Antibody edits against ribosome-binding factor A

Target sequence, from Pseudomonadota: MVGRKSFHRSDRVAAQLRRDVGTLVHNAMREYGLPSVSVSDVEVTRDLAHAKVFVTAFEKDSALETLKALQQLSKELRKSLAHMMKLRHVPELHFFYDESLDRGEHIETLLKQLPTADLSEEDEGTADGDDTSH

Starting antibody Fv: VH: QVQLVQSGAEVKKPGSSVKVSCKASGYTFTDYAMHWVRQAPGQGLEWIGVINLQLDFLAYNQKFKGRATITADKSTSTAYMELSSLRSEDTAVYYCARTLGPSPISAGLMGVWGQGTLVTVSS VL: QIQLTQSPSSLSASVGDRVTITCSASSSVNPAYWYQQKPGKAPKAWIYKTSNLASGVPSRFSGSGSGTDYTLTISSLQPEDFATYYCQQIYNLQWTFGGGTKVEIK

This is the structural model for those sequences.
């Protein structure tokens, strides 16, 4: 018997935001000539007032330039998001580089070499050295 | 009818400042971005900066950051560009230019231009 | 900040000639925009987002390109096309113009 997981409202909003913010960021990159990034995750506060938008890119330095620009555009992006989602109120948007890709790549390397029983999840335990493979 | 009317020509000494105005009419002033562009005699176009009051958006050409100040007055529908520490190479025609569309993301095309303001910097 | 290089800086051509102006950018992220300027006048919007003609622009004009290289083409040059053409791109919230291409009619 498979039990059903309950969905929290913030999880459903985060899933919706993840899809719509990706489109929003893509459109902004084209309009303003921003170096390319991808939205990898969105975390929304419990009060639904703030959303953390995490991005990845091939080169981190390029992503950091785009993050500065996206933050400068945040009011424009929030208004566009409200129209896209057909909501009167959407969270404020805050943009961050997604460090988890680098950690995930490292963890995958370990998983290929070892049994999976006790491997740490991302963001737990001692950080391993950087693997700079692109 | 959409119009951008700029202030008159100015003659300035090196080291001083100039403030050029651009009065907008025929549209909702705060719905569009306003660019400033200059052109030295016989030379090409050079972007100075852009303002959008609805979005608190302000950007400058890095060349002018620290010397150029772009502002606007919603009550008079007037945009301003102030350039400080003037040099002879700042002699140019200065244009204000509004974006073609009212979209918050319509940033690329400068569709409506003012008549230009000649600023001459000489000793 | 990107640099835009227009080629040629000037050209002379006959009525009816096909004219191509190029604009090369140091970065590949932007669509191109084009302006026409006649002596003593403010620039006019001409082509936006690489290939879309602004209102009132004759169909003999076209724009194309991708990556770092963009073109404005006049399929059959007319006397009224005497002007300087500027490309423009946006990179990281910096609006940059090319140096211009002056088109003269023989």
């Amino acid at each position: 018997m498979v039990g059903r997981k309950s969905f929290h409202r913030s999880d459903r909003v985060a899933a919706q935001l993840r899809r719509d913010v990706g489109t929003l960021v893509h459109n902004a990159m084209r309009e303003y000539g921003l170096p390319s990034v991808s939205v990898s995750d969105v975390e929304v506060t419990r009060d639904l007032a703030h959303a953390k938008v995490f991005v990845t890119a091939f080169e981190k330095d390029s992503a950091l330039e785009t993050l500065k620009a996206l933050q400068q555009l945040s009011k424009e992006l929030r208004k566009s998001l409200a129209h896209m989602m057909k909501l009167r109120h959407v969270p404020e948007l805050h943009f961050f580089y997604d460090e988890s890709l680098d950690r995930g790549e490292h963890i995958e390397t370990l998983l290929k070499q070892l049994p999976t029983a006790d491997l740490s999840e991302e963001d737990e335990g001692t950080a391993d050295g950087d693997d700079t493979s692109h | 009818q959409v119009q951008l009317v700029q202030s008159g020509a100015e003659v300035k000494k090196p080291g001083s400042s100039v403030k050029v105005s651009c009065k907008a009419s025929g549209y909702t002033f705060t719905d569009y971005a306003m660019h400033w562009v200059r052109q030295a005699p016989g030379q090409g176009l050079e972007w100075i900066g852009v303002i959008n009051l609805q979005l608190d958006f302000l950007a400058y050409n890095q060349k002018f950051k620290g010397r150029a100040t772009i502002t606007a007055d919603k009550s008079t529908s007037t945009a301003y560009m102030e350039l400080s520490s003037l040099r002879s190479e700042d002699t140019a025609v200065y244009y204000c230019a509004r974006t073609l569309g009212p979209s918050p993301i319509s940033a690329g095309l400068m569709g409506v231009w003012g008549q230009g303001t000649l600023v001459t910097v000489s000793s | 900040q990107i640099q835009l290089t227009q080629s040629p800086s000037s050209l002379s051509a006959s009525v009816g000639d096909r004219v191509t102006i190029t604009c090369s950018a140091s970065s590949s992220v932007n669509p191109a925009y084009w302006y026409q300027q006649k002596p003593g006048k403010a620039p006019k919007a001409w082509i936006y987002k690489t290939s879309n003609l602004a209102s009132g622009v004759p169909s003999r004009f076209s724009g194309s390109g991708s990556g770092t290289d963009y073109t404005l083409t006049i399929s059959s040059l007319q006397p009224e096309d005497f002007a300087t053409y500027y490309c423009q791109q946006i990179y990281n919230l910096q609006w940059t113009f090319g140096g211009g291409t002056k088109v003269e009619i023989k």

The site combines a helix end and loop, around target E31, Y32 and G33, with a helical face running from A69 to K79. Antibody residues carry a VH or VL prefix, unprefixed residues are the target's, and numbering is sequential along each chain. All structures and binding outcomes here are computed estimates, with none measured. Each mutant is compared with the parent sequence, meaning the best design so far.

1. Q: What does VL I90T do? A: It is expected to hurt greatly. In CDR-L3, VL I90 rests against the ring of Y32, whereas the mutant cannot be placed reliably on the target. Threonine is smaller and more polar, so it probably makes a poorer partner for that ring.

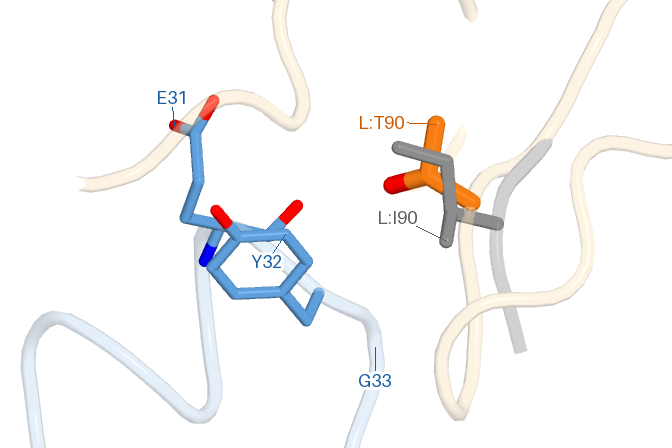
VL I90T laid onto the parent's pose near target E31, Y32 and G33, with the old side chain gray, the new one orange and target residues blue. The close-ups each come from a single predicted structure, whose polar contacts are dashed; a bond that most other predictions lack is treated as absent in the text.

2. Q: How does VL I90L fare? A: This edit is expected to hurt. Leucine matches the size and hydrophobicity of the isoleucine beside Y32, yet the modelled binding arrangement becomes uncertain. The two branch at different carbons, which suggests that shape matters here.

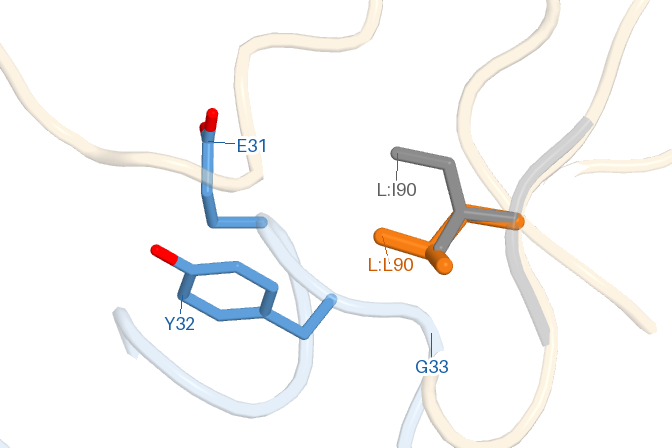
VL I90L laid onto the parent's pose, with target E31, Y32 and G33.

3. Q: What follows from VH F57L/I105H/S106K with VL P31F? A: The set is expected to help, and becomes the parent sequence. VL F31 lies against R30, which proline only grazed, and VL N92 gains contact with P35. Meanwhile, VH L57 gives up most of phenylalanine's contact with Q72 and L73, VH H105 loses a backbone hydrogen bond to E76, and VH K106 only brushes E31, as serine did. An aromatic ring against arginine may offset these losses, but no edit can be credited individually.

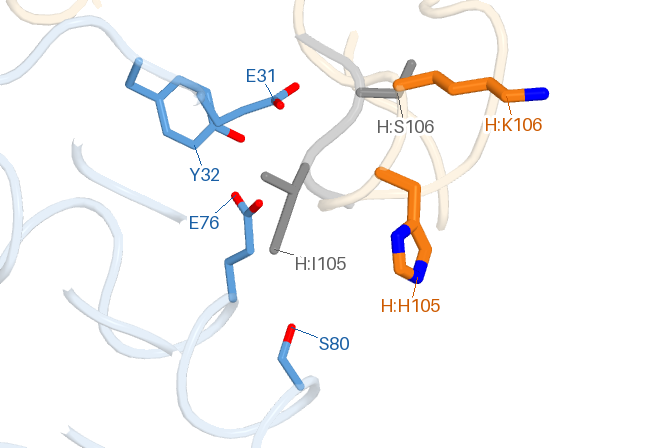
VH I105H/S106K, with target E31, Y32, E76 and S80.

4. Q: What is the effect of VL N92L? A: Leucine is expected to help, and is carried forward. It keeps asparagine's backbone hydrogen bonds with Y32 and G33 and its contact with P35, and also reaches E65, although VH L55 loses contact with K75. Those bonds need no polar side chain, so leucine is plausibly free to cover the proline ring and the carbon stem of the glutamate.

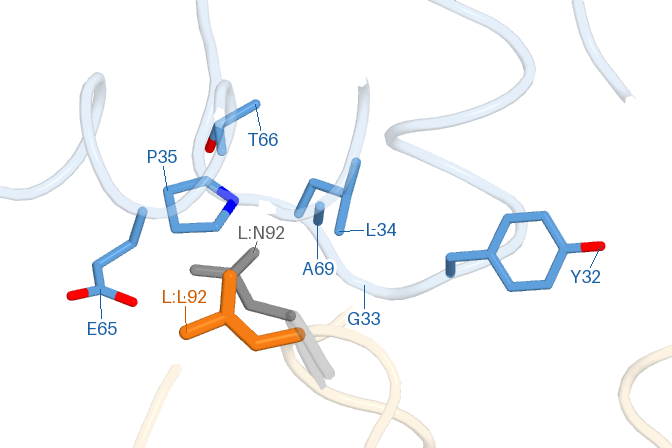
VL N92L, with target Y32 to P35, E65, T66 and A69.

5. Q: What about VH L57Y/G108N with VL I90P? A: Together they are expected to hurt badly. In the parent sequence, VH L57 skims L73, the VH G108 backbone bonds to E31, and VL I90 meets Y32. The mutant gives no dependable complex to compare. Introducing proline or removing glycine could distort the CDR3 loops, but the cause is not isolated.

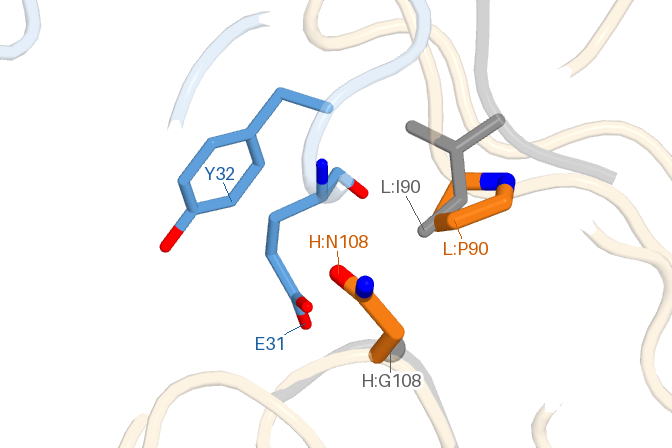
VL I90P and VH G108N laid onto the parent's pose, with target E31 and Y32.

6. Q: How does VL I90F compare? A: It is expected to hurt severely, leaving the antibody's placement unresolved. Phenylalanine can stack with tyrosine, but may be too bulky for isoleucine's place beside Y32. With threonine, leucine and a proline-containing mutant also faring worse, a close steric fit is the likely requirement.

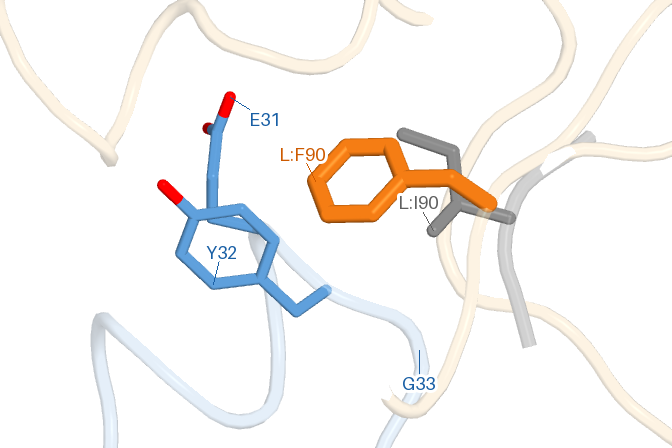
VL I90F laid onto the parent's pose, with target E31, Y32 and G33.

7. Q: What happens with VH D56R and VL N30T/F31L/L92I? A: These edits are expected to hurt greatly, and no trustworthy pose emerges. VH D56 forms a salt bridge with K75, which arginine would tend to repel. The VL edits also alter the side chains against R30 and the leucine against P35 and E65. Charge reversal is a reasonable suspect, though any of these could contribute.

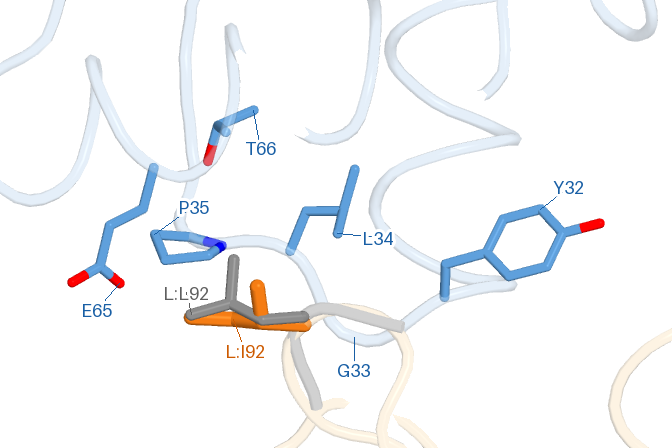
VL L92I, with target Y32 to P35, E65 and T66.

8. Q: What do VH P104A and VL N30D/Y33M/W95P do? A: The combination is expected to hurt a great deal. Beforehand, VH P104 meets E76, VL N30 meets R30 and VL W95 lies against Y32, while VL Y33 has no consistent target contact. Trading tryptophan for proline might strip much of the cover from Y32, but the mutant's pose is too uncertain to show this.

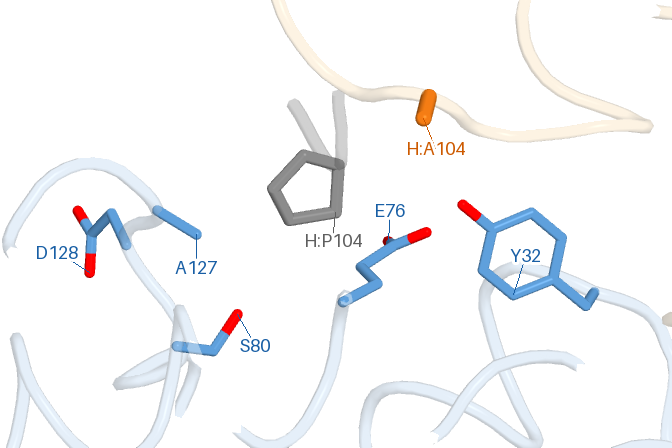
VH P104A laid onto the parent's pose, with target residues including Y32, E76 and S80.

9. Q: How does VH P104K/G108R with VL L93V fare? A: It is expected to hurt heavily, with no reliable complex predicted. VL L93 spans both parts of the site, bonding to the Y32 backbone and touching Y32, A69, Q72 and L73, and valine may be too short for that. The new positive charges replace residues next to E76 and E31, but any attraction appears insufficient to rescue the set.

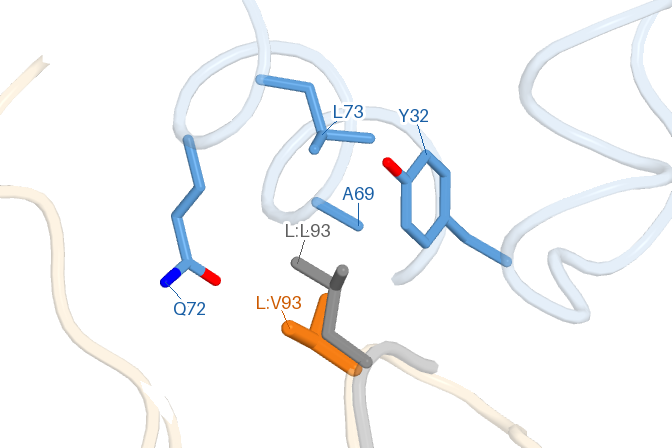
VL L93V laid onto the parent's pose, with target Y32, A69, Q72 and L73.

10. Q: What results from VH A107F with VL F31L/Y33W/L92V? A: This group is expected to hurt. VH F107 contacts Y32 and E76 but lacks alanine's backbone hydrogen bond to E31. VL V92 loses the bond with G33 and the contact with E65. VL L31 still meets R30, VL W33 only grazes E31, and VH L55 regains K75. The added packing seems not to repay the lost backbone bonds.

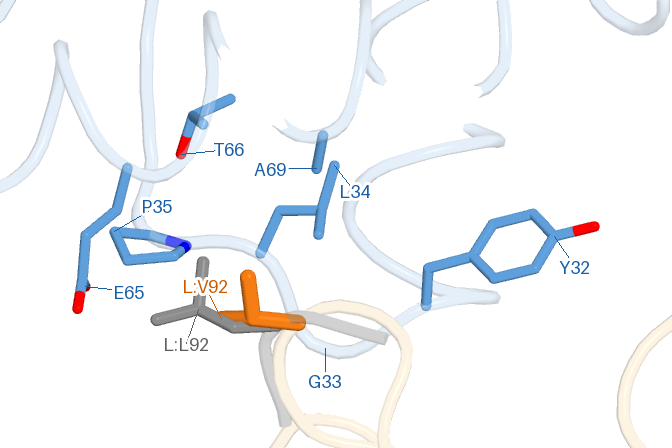
VL L92V, with target Y32 to P35, E65, T66 and A69.

11. Q: What does VH L55V do? A: The edit is expected to help, and joins the parent sequence. This CDR-H2 leucine touches E76 and K79, whereas valine touches K75 and E76. The shorter side chain may sit more comfortably on the helix beside the VH D56 salt bridge, though the contacts alone do not explain the gain.

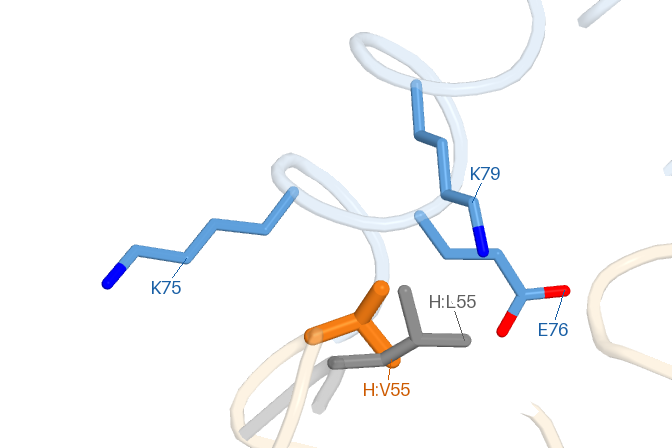
VH L55V, with target K75, E76 and K79.

12. Q: What about VH Q54D/G108N with VL A54E/L92F? A: Taken together, they are expected to hurt. VH D54 turns a hydrogen bond with K79 into a salt bridge, VH N108 bonds to E31 and touches Y32, and VL F92 adds contact with L34. VL position 54 makes no lasting contact either way. However, backbone bonds from VH A107 to E31 and from VL L93 to Y32 disappear, which may outweigh the local gains.

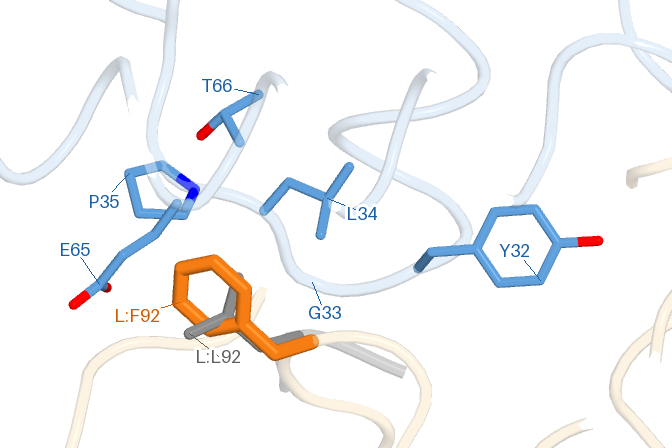
VL L92F, with target Y32 to P35, E65 and T66.

13. Q: What is the effect of VH L57F? A: It is expected to hurt greatly. Phenylalanine settles against Q72 and L73, which leucine only brushes, and VH N52 gains a hydrogen bond to E76. Yet VH Q54 loses its bond to K79, and VH G108 its backbone bond to E31. In this background, accommodating the ring may disturb contacts elsewhere.

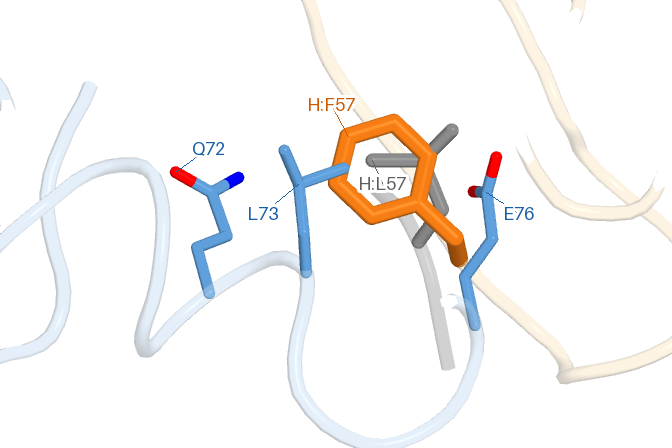
VH L57F, with target Q72, L73 and E76.

14. Q: What is the effect of VH L57F/H105L/K106S? A: This trio is expected to help, and becomes the parent sequence. VH F57 again meets Q72 and L73. VH L105 lightly touches E31, Y32 and E76 where histidine had no stable contact, and VH S106 makes a backbone hydrogen bond to Y32 where lysine only grazed E31. Only the two CDR-H3 edits separate this mutant from the previous one, suggesting that the ring's value depends on that loop.

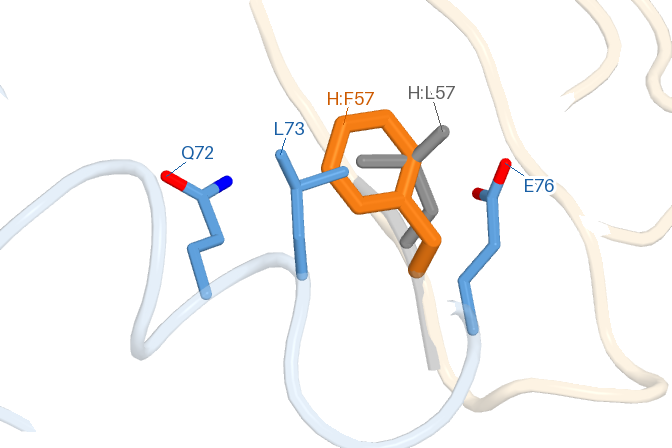
VH L57F, with target Q72, L73 and E76.

15. Q: How does VH D56E/F57L with VL N30R/Y91F fare? A: The set is expected to hurt badly, and the pose shifts. VH E56 keeps the K75 salt bridge and VL F91 makes firmer contact with P35, but VH L57 loses the ring's close fit against Q72 and L73. VL R30 also brings a positive charge close to target R30. Repulsion and lost packing are both plausible causes.

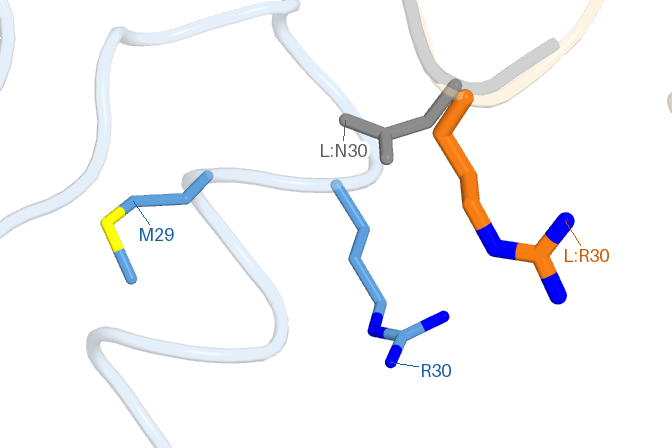
VL N30R, with target M29 and R30.

The best design overall is mutant 14: VH: QVQLVQSGAEVKKPGSSVKVSCKASGYTFTDYAMHWVRQAPGQGLEWIGVINLQVDFLAYNQKFKGRATITADKSTSTAYMELSSLRSEDTAVYYCARTLGPSPLSAGLMGVWGQGTLVTVSS VL: QIQLTQSPSSLSASVGDRVTITCSASSSVNFAYWYQQKPGKAPKAWIYKTSNLASGVPSRFSGSGSGTDYTLTISSLQPEDFATYYCQQIYLLQWTFGGGTKVEIK

It differs from the start by VH L55V/I105L and VL P31F/N92L. It is predicted to bind far better, with a confidently modelled interface.

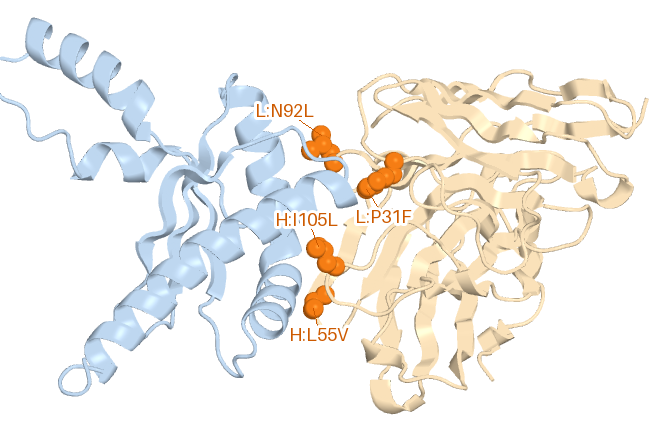
The whole final complex, with the target pale blue, the antibody pale orange and side chains that differ from the start as orange spheres.

The predictions favor hydrophobic cover for target Y32 from VL I90, VL L93 and VL W95, with isoleucine preferred over every alternative tried at VL 90. They favor leucine at VL 92 against P35 and E65 and, less certainly, phenylalanine at VL 31 against R30. Small residues at VH 106 to 108 appear to suit backbone bonding to E31 and Y32. Along the helix, the preferred arrangement is a compact valine at VH 55, an acid at VH 56 facing K75, and phenylalanine at VH 57 when accompanied by VH L105 and VH S106. The predictions disfavor that ring alongside VH H105 and VH K106. Judging from combined edits, they also disfavor positive charges facing K75 or R30, and added bulk that costs backbone hydrogen bonds to E31, Y32 or G33.